The binder, an antibody Fv, covered a mixed surface on a DUF504 domain-containing protein from Thermoprotei. Neighbouring strands presented valines, a tyrosine and an arginine, bordered by loops and a pair of helical glutamates.

Target sequence: MTRKTILGILKEIRYSQVKNKYRIYIKDRMISQGVKVISGEEIAGITQLDQILLVDGTIIPVHRVLRIEADGKVLIDRSTSPGRR

Starting binder: VH: EVQLVESGGGLVQPGGSLRLSCAASGFTISNKSMTWVRQAPGKGLEWVSVIYIGGGTYYADSVKGRFTISRHNSKNTLFLQMNSLRAEDTAVYYCARGDAPFILDVWGQGTTVTVSS VL: DIQMTQSPSSLSASVGDRVTITCRASQSISTQLNWYQQKPGKAPKLLIFAANWLNTGAPSRFSGSGSGTDFTLTISSLQPEDFATYYCQQDGSTKSTTFGQGTKLEIK

A model of the two together, with the target as the first chain:
Amino acid sequence: MTRKTILGILKEIRYSQVKNKYRIYIKDRMISQGVKVISGEEIAGITQLDQILLVDGTIIPVHRVLRIEADGKVLIDRSTSPGRR
Amino acid sequence: EVQLVESGGGLVQPGGSLRLSCAASGFTISNKSMTWVRQAPGKGLEWVSVIYIGGGTYYADSVKGRFTISRHNSKNTLFLQMNSLRAEDTAVYYCARGDAPFILDVWGQGTTVTVSS
Amino acid sequence: DIQMTQSPSSLSASVGDRVTITCRASQSISTQLNWYQQKPGKAPKLLIFAANWLNTGAPSRFSGSGSGTDFTLTISSLQPEDFATYYCQQDGSTKSTTFGQGTKLEIK
């Protein structure tokens, strides 16, 4: 799973007619093992530095993306780490 | 601090109307999906309605055609217009903020609606 | 409509016990299942989202598991403040959501 693959999916979500079927799981840097889930509707765009811009103005680097789902189907999952479950 | 405060509940006769308000603070209401959930006395939680970031709305079958969810962005306030009220609409009504969109991470304390002759 | 059935409807347990509450969906919802705690006279509070992610601020003794149709909420060591009613909720549809009927947990 590469950074480019995640960016490609995020760009497709932005132009999708069914943004609400997408879920993006994001590591919360402020809290150890914390996760935030956003819908495709919350994505306002991709910045010039290839980062996620949310509708509330928050900017999230792509490397914080852990998983992307569409309609319950996992498209990308990076939640495994050293010391895998 | 993120808060939701409901108001507008009260006693109303069957067939009457009532408008509930939900004032949001600590976030911009148009940047999140917003949901109404109700709970009849001694009963479980029942979803009522949602309004999405893009403005799409959906309703439970039990209220469809009678209830209207809306928001006023400059007031940062969510509304539930309830028409043709019935005894079975008696409940505490909660507004809730949703991620994805039904992960309901912030709730108000509720407002009580009683529909009785 | 996706129906959610919780089991048991109520239970009593002692402080320190491991408690398990189950939730079954009438059709597969993948991991789109949330758990809420509600204390008397209070609004519900989100504990677990997406089947097994602990919400910020929820005690670490709470955990969730499952996918598809069968889900569990586990409290590893029951505390007195865990007296409450617990609800599961499916969010596998973009047009609606459904709660389970609730499980009332009483502390002996």

Residues are numbered sequentially along each chain, not by an antibody convention; those without a heavy-chain or light-chain label belong to the target. All structures and outcomes came from computation, and no affinity was measured. Each trial was compared with the parent sequence, the best design up to that point.

## Trial 1

Heavy-chain G54→Y replaced a CDR-H2 glycine whose backbone hydrogen-bonded to E41. The mutation was predicted to be affinity-neutral. The tyrosine kept that bond and packed against E41, suggesting room for a ring but little reward for one.

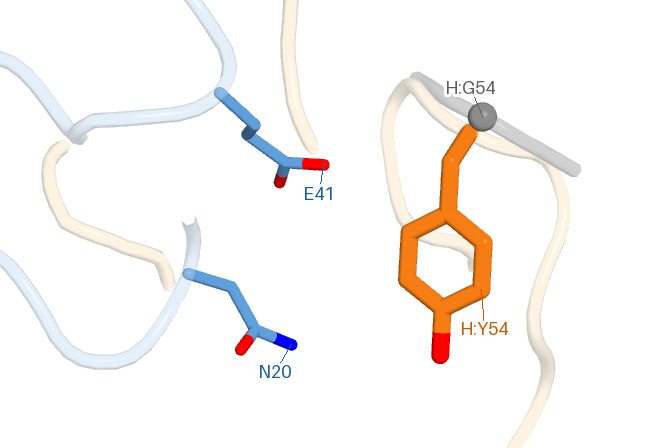
Heavy-chain G54→Y near N20 and E41, with the old side chain gray, the new one orange and target residues blue. Each close-up shows one of several predicted models, with close polar atoms joined by dashes; the text follows the consensus of the predictions, so the two can differ.

## Trial 2

Heavy-chain Y52→S + light-chain Q32→N shortened residues that lay against N20 and E41, and against R23, respectively. The pair was a predicted regression from the parent sequence. The asparagine hydrogen-bonded to R23, while the serine only grazed E41. Lost packing may have contributed, although neither mutation was tested alone.

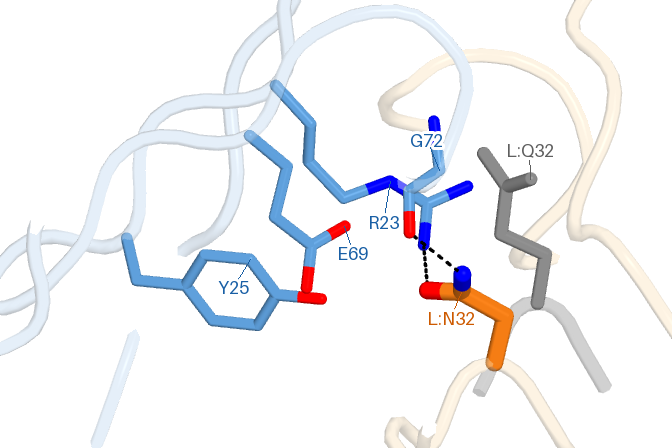
Light-chain Q32→N with R23, Y25, E69 and G72.

## Trial 3

Heavy-chain N31→H + light-chain W53→V altered contacts with the V55–D56 loop and with V35, respectively. The variant was expected to match the parent sequence as a binder. Both contacts survived, and the histidine added a hydrogen bond to the V55 backbone. A smaller hydrophobic group apparently sufficed at V35.

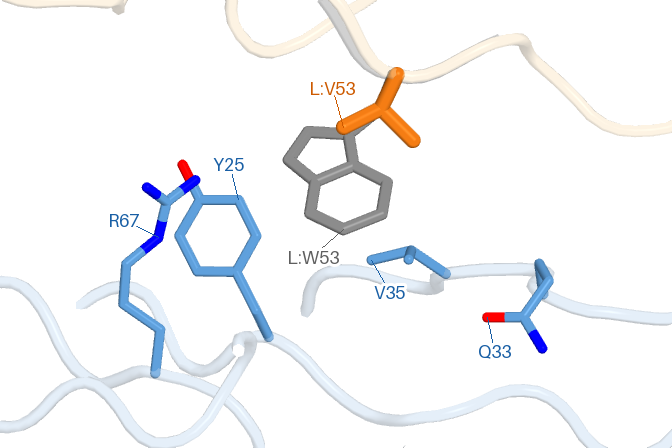
Light-chain W53→V with Y25, Q33, V35 and R67.

## Trial 4

Heavy-chain Y52→M + light-chain F49→L removed the ring against N20 and E41 and a framework ring covering V35 and V37. No change in binding was predicted. The methionine only brushed E41 and the leucine scarcely reached the valines, so neither ring seemed indispensable.

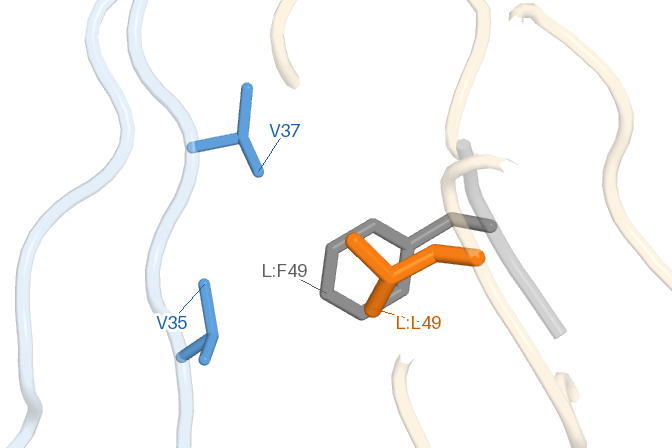
Light-chain F49→L with V35 and V37.

## Trial 5

Heavy-chain S33→P changed a CDR-H1 residue in marginal contact with E41. Modelled binding remained comparable. The proline made no stable target contact, consistent with a peripheral position.

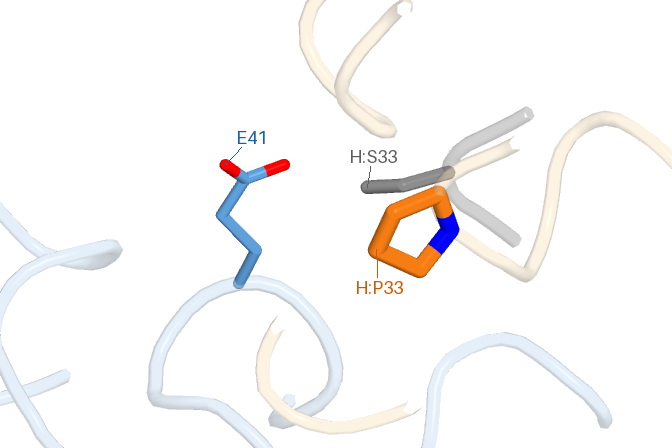
Heavy-chain S33→P with E41.

## Trial 6

Heavy-chain K32→G removed a lysine that formed a salt bridge with E42 but also lay near the positive K36. The computed verdict was an equivalent binder. The glycine had no lasting contact, and CDR-H3 contacts with R23 were redistributed. Losing an attraction and a repulsion together may have balanced out.

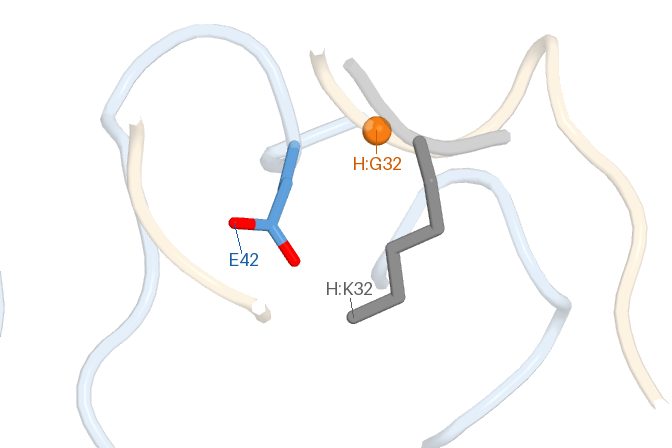
Heavy-chain K32→G with E42.

## Trial 7

Light-chain A50→L + T94→Y enlarged residues resting on Y25 and on N20 and K21, respectively. The combination was predicted to reduce affinity. The leucine still met Y25 and the tyrosine also reached V18 and D71, but the pose shifted. Despite new contacts elsewhere, the E42 salt bridge, the G72 hydrogen bond and light-chain F49 packing on V37 disappeared. The added bulk may have displaced the binder.

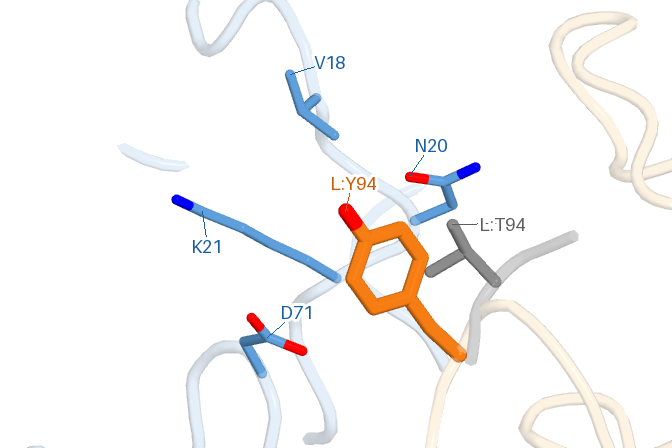
Light-chain T94→Y with V18, N20, K21 and D71.

## Trial 8

Light-chain F49→W enlarged the ring over V35 and V37. Predicted binding fell far below that of the parent sequence. No reliable pose emerged, so crowding by the indole was only a possible explanation.

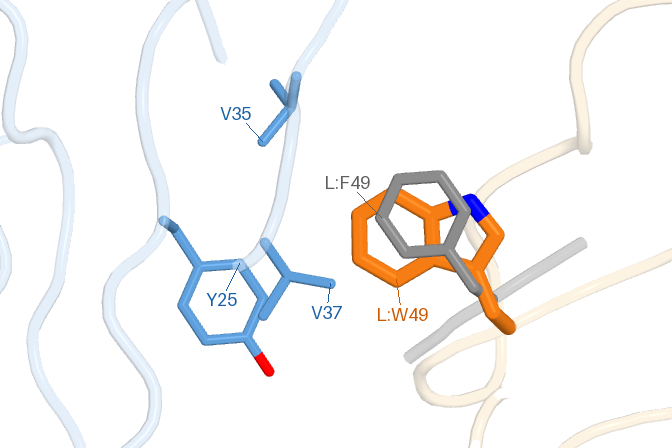
Light-chain F49→W with Y25, V35 and V37.

## Trial 9

Heavy-chain I53→R + G54→D put charges in place of an isoleucine against E41 and E42 and the glycine bonded to E41. The parent sequence was expected to remain the better binder. The arginine hydrogen-bonded to the E41 backbone and reached V55, but left E42. The aspartate sat near the likewise negative E41, a plausible but unisolated penalty.

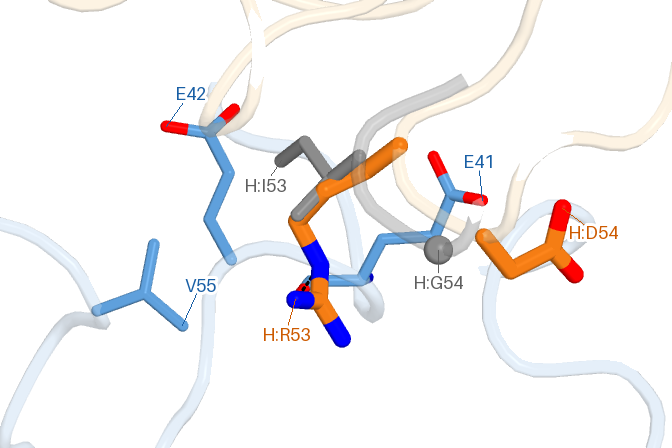
Heavy-chain I53→R + G54→D with E41, E42 and V55.

## Trial 10

Light-chain W53→D + D91→Q replaced the tryptophan on V35 and an aspartate that held R23 through a salt bridge and a backbone hydrogen bond. The prediction was a far worse binder. The complex could not be modelled with confidence. A carboxylate would suit the nonpolar V35 poorly, but the two effects could not be separated.

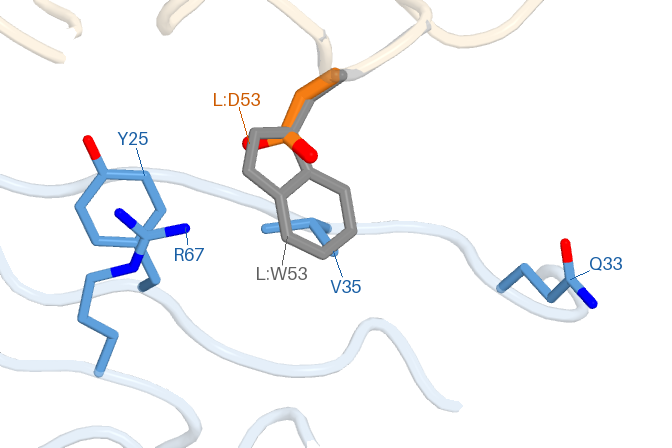
Light-chain W53→D, superimposed on the parent pose, with Y25, Q33, V35 and R67.

## Trial 11

Light-chain A50→L, now alone, enlarged the alanine against Y25. Predicted binding deteriorated sharply, and no dependable pose was found. Both variants carrying this leucine had fared poorly, suggesting little space beside Y25.

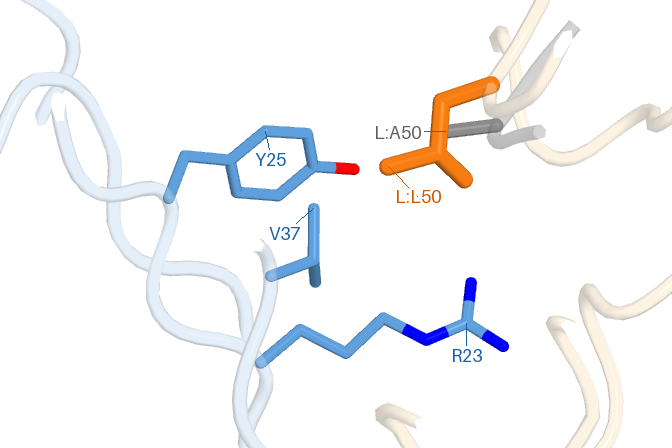
Light-chain A50→L with R23, Y25 and V37.

## Trial 12

Light-chain F49→M substituted a flexible chain for the ring on V35 and V37. The computed verdict was a severely impaired binder, with no trustworthy pose. Since leucine had been tolerated in trial 4, neither size nor loss of aromaticity explained this; the position perhaps depended on shape.

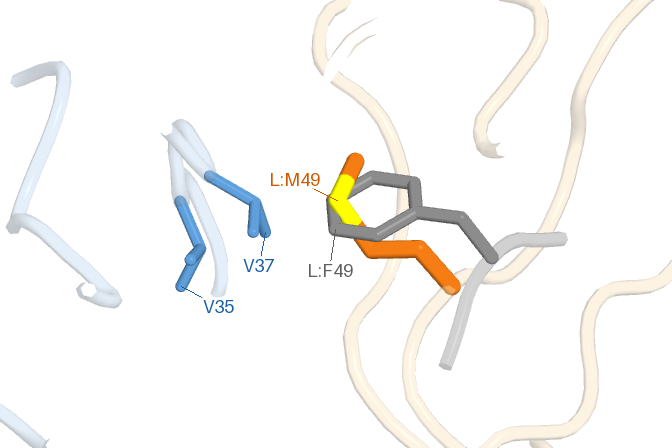
Light-chain F49→M with V35 and V37.

## Trial 13

Heavy-chain I53→V + light-chain Q32→Y changed residues against E41 and E42, and against R23, respectively. The pair was annotated as neutral for predicted affinity. The valine packed on E41 and made a backbone hydrogen bond to it, while the tyrosine stayed on R23 and hydrogen-bonded to E69 and the G72 backbone. Losses of E42 packing and of the light-chain D91 backbone bond to R23 may have offset these gains.

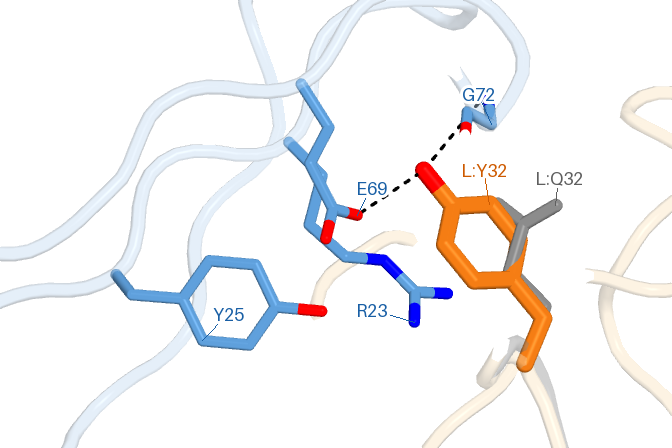
Light-chain Q32→Y with R23, Y25, E69 and G72.

## Trial 14

Light-chain T94→N replaced the CDR-L3 threonine against N20 and K21. Modelling indicated no change from the parent sequence. The asparagine retained only K21, and heavy-chain A100 gained contact with V37. This polar edge appeared to accept either small polar residue.

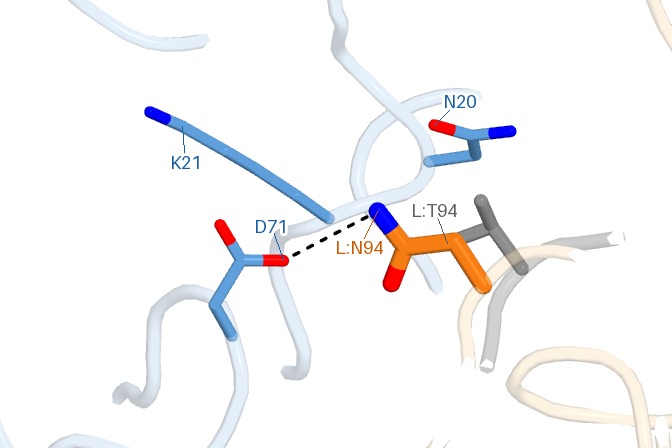
Light-chain T94→N with N20, K21 and D71.

## Trial 15

Light-chain W53→L + G92→L changed the tryptophan on V35 and a glycine without stable target contact. The variant was predicted to outperform the parent sequence, and took its place. Light-chain L53 packed on both Y25 and V35, whereas light-chain L92 only skimmed D71 and G72. Heavy-chain I103 reached R23, and light-chain D91 lost its backbone bond to that residue. A better fit on the hydrophobic strands was plausible, though neither leucine could be credited separately.

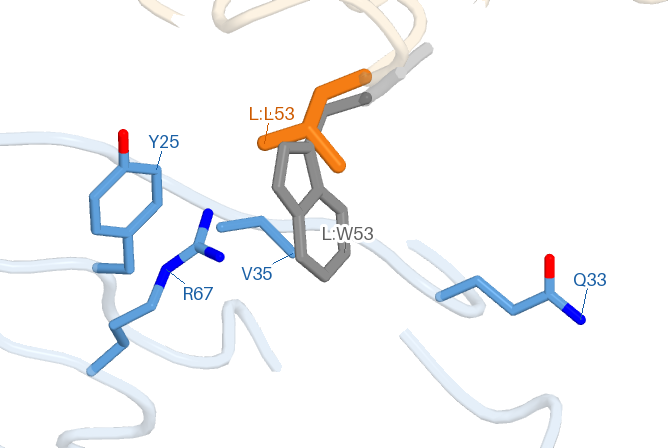
Light-chain W53→L with Y25, Q33, V35 and R67.

## Trial 16

Heavy-chain D99→S removed a CDR-H3 carboxylate close to E42. The result was a better binder by prediction, and the mutation was carried forward. The serine made only slight contact with V37 and E42, and light-chain A50 lost its packing on Y25. The gain therefore probably came from relieving charge repulsion.

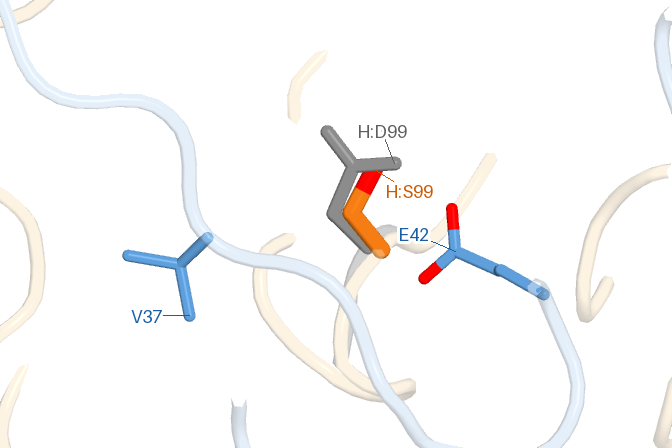
Heavy-chain D99→S with V37 and E42.

## Trial 17

Heavy-chain I53→L + light-chain D91→S changed the isoleucine, by then backbone-bonded to E41 and packed on both glutamates, and the aspartate salt-bridged to R23. Predicted binding improved, and both mutations were kept. The leucine preserved its predecessor's contacts, while the serine traded the salt bridge for a backbone hydrogen bond to R23. Heavy-chain P101 packed on R23 and took over the backbone bond from heavy-chain A100. Repacking around the arginine may have helped, but the individual contributions remained unresolved.

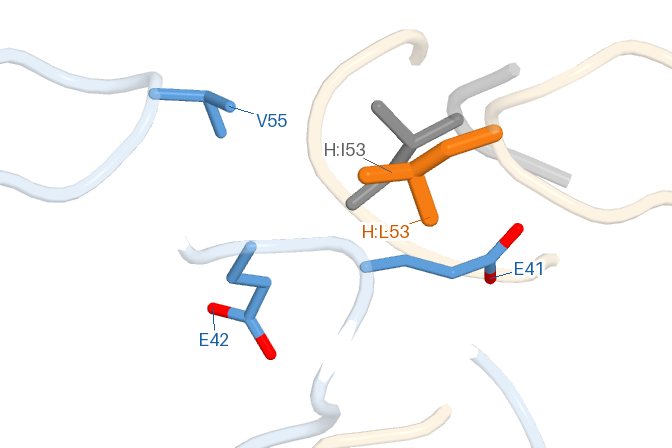
Heavy-chain I53→L with E41, E42 and V55.

## The resulting interface

The best design overall carried heavy-chain I53→L + D99→S and light-chain W53→L + D91→S + G92→L. It was predicted to bind far better than the starting design, with a confidently modelled interface.

Final binder: VH: EVQLVESGGGLVQPGGSLRLSCAASGFTISNKSMTWVRQAPGKGLEWVSVIYLGGGTYYADSVKGRFTISRHNSKNTLFLQMNSLRAEDTAVYYCARGSAPFILDVWGQGTTVTVSS VL: DIQMTQSPSSLSASVGDRVTITCRASQSISTQLNWYQQKPGKAPKLLIFAANLLNTGAPSRFSGSGSGTDFTLTISSLQPEDFATYYCQQSLSTKSTTFGQGTKLEIK

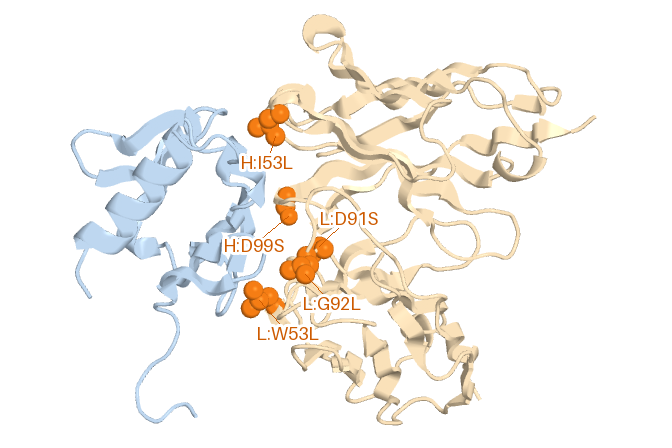
The final complex, with the target pale blue, the binder pale orange and side chains that differ from the start as orange spheres.

On the strands bearing Y25, V35 and V37, the predictions favored closely fitted hydrophobic side chains: light-chain F49, A50 and L53, with heavy-chain A100 and I103. They disfavored tryptophan or methionine at light-chain 49, leucine at light-chain 50 and, less certainly, aspartate at light-chain 53.

At R23, they favored packing and neutral hydrogen bonding, supplied by heavy-chain P101 and light-chain Q32 and S91; a salt bridge proved dispensable in the models. Beside E41 and E42, they favored nonpolar packing and a backbone bond from heavy-chain L53, while the heavy-chain K32 salt bridge appeared optional. Above all on that side, they favored keeping acidic residues away from the glutamates, as seen at heavy-chain 99 and suggested at heavy-chain 54.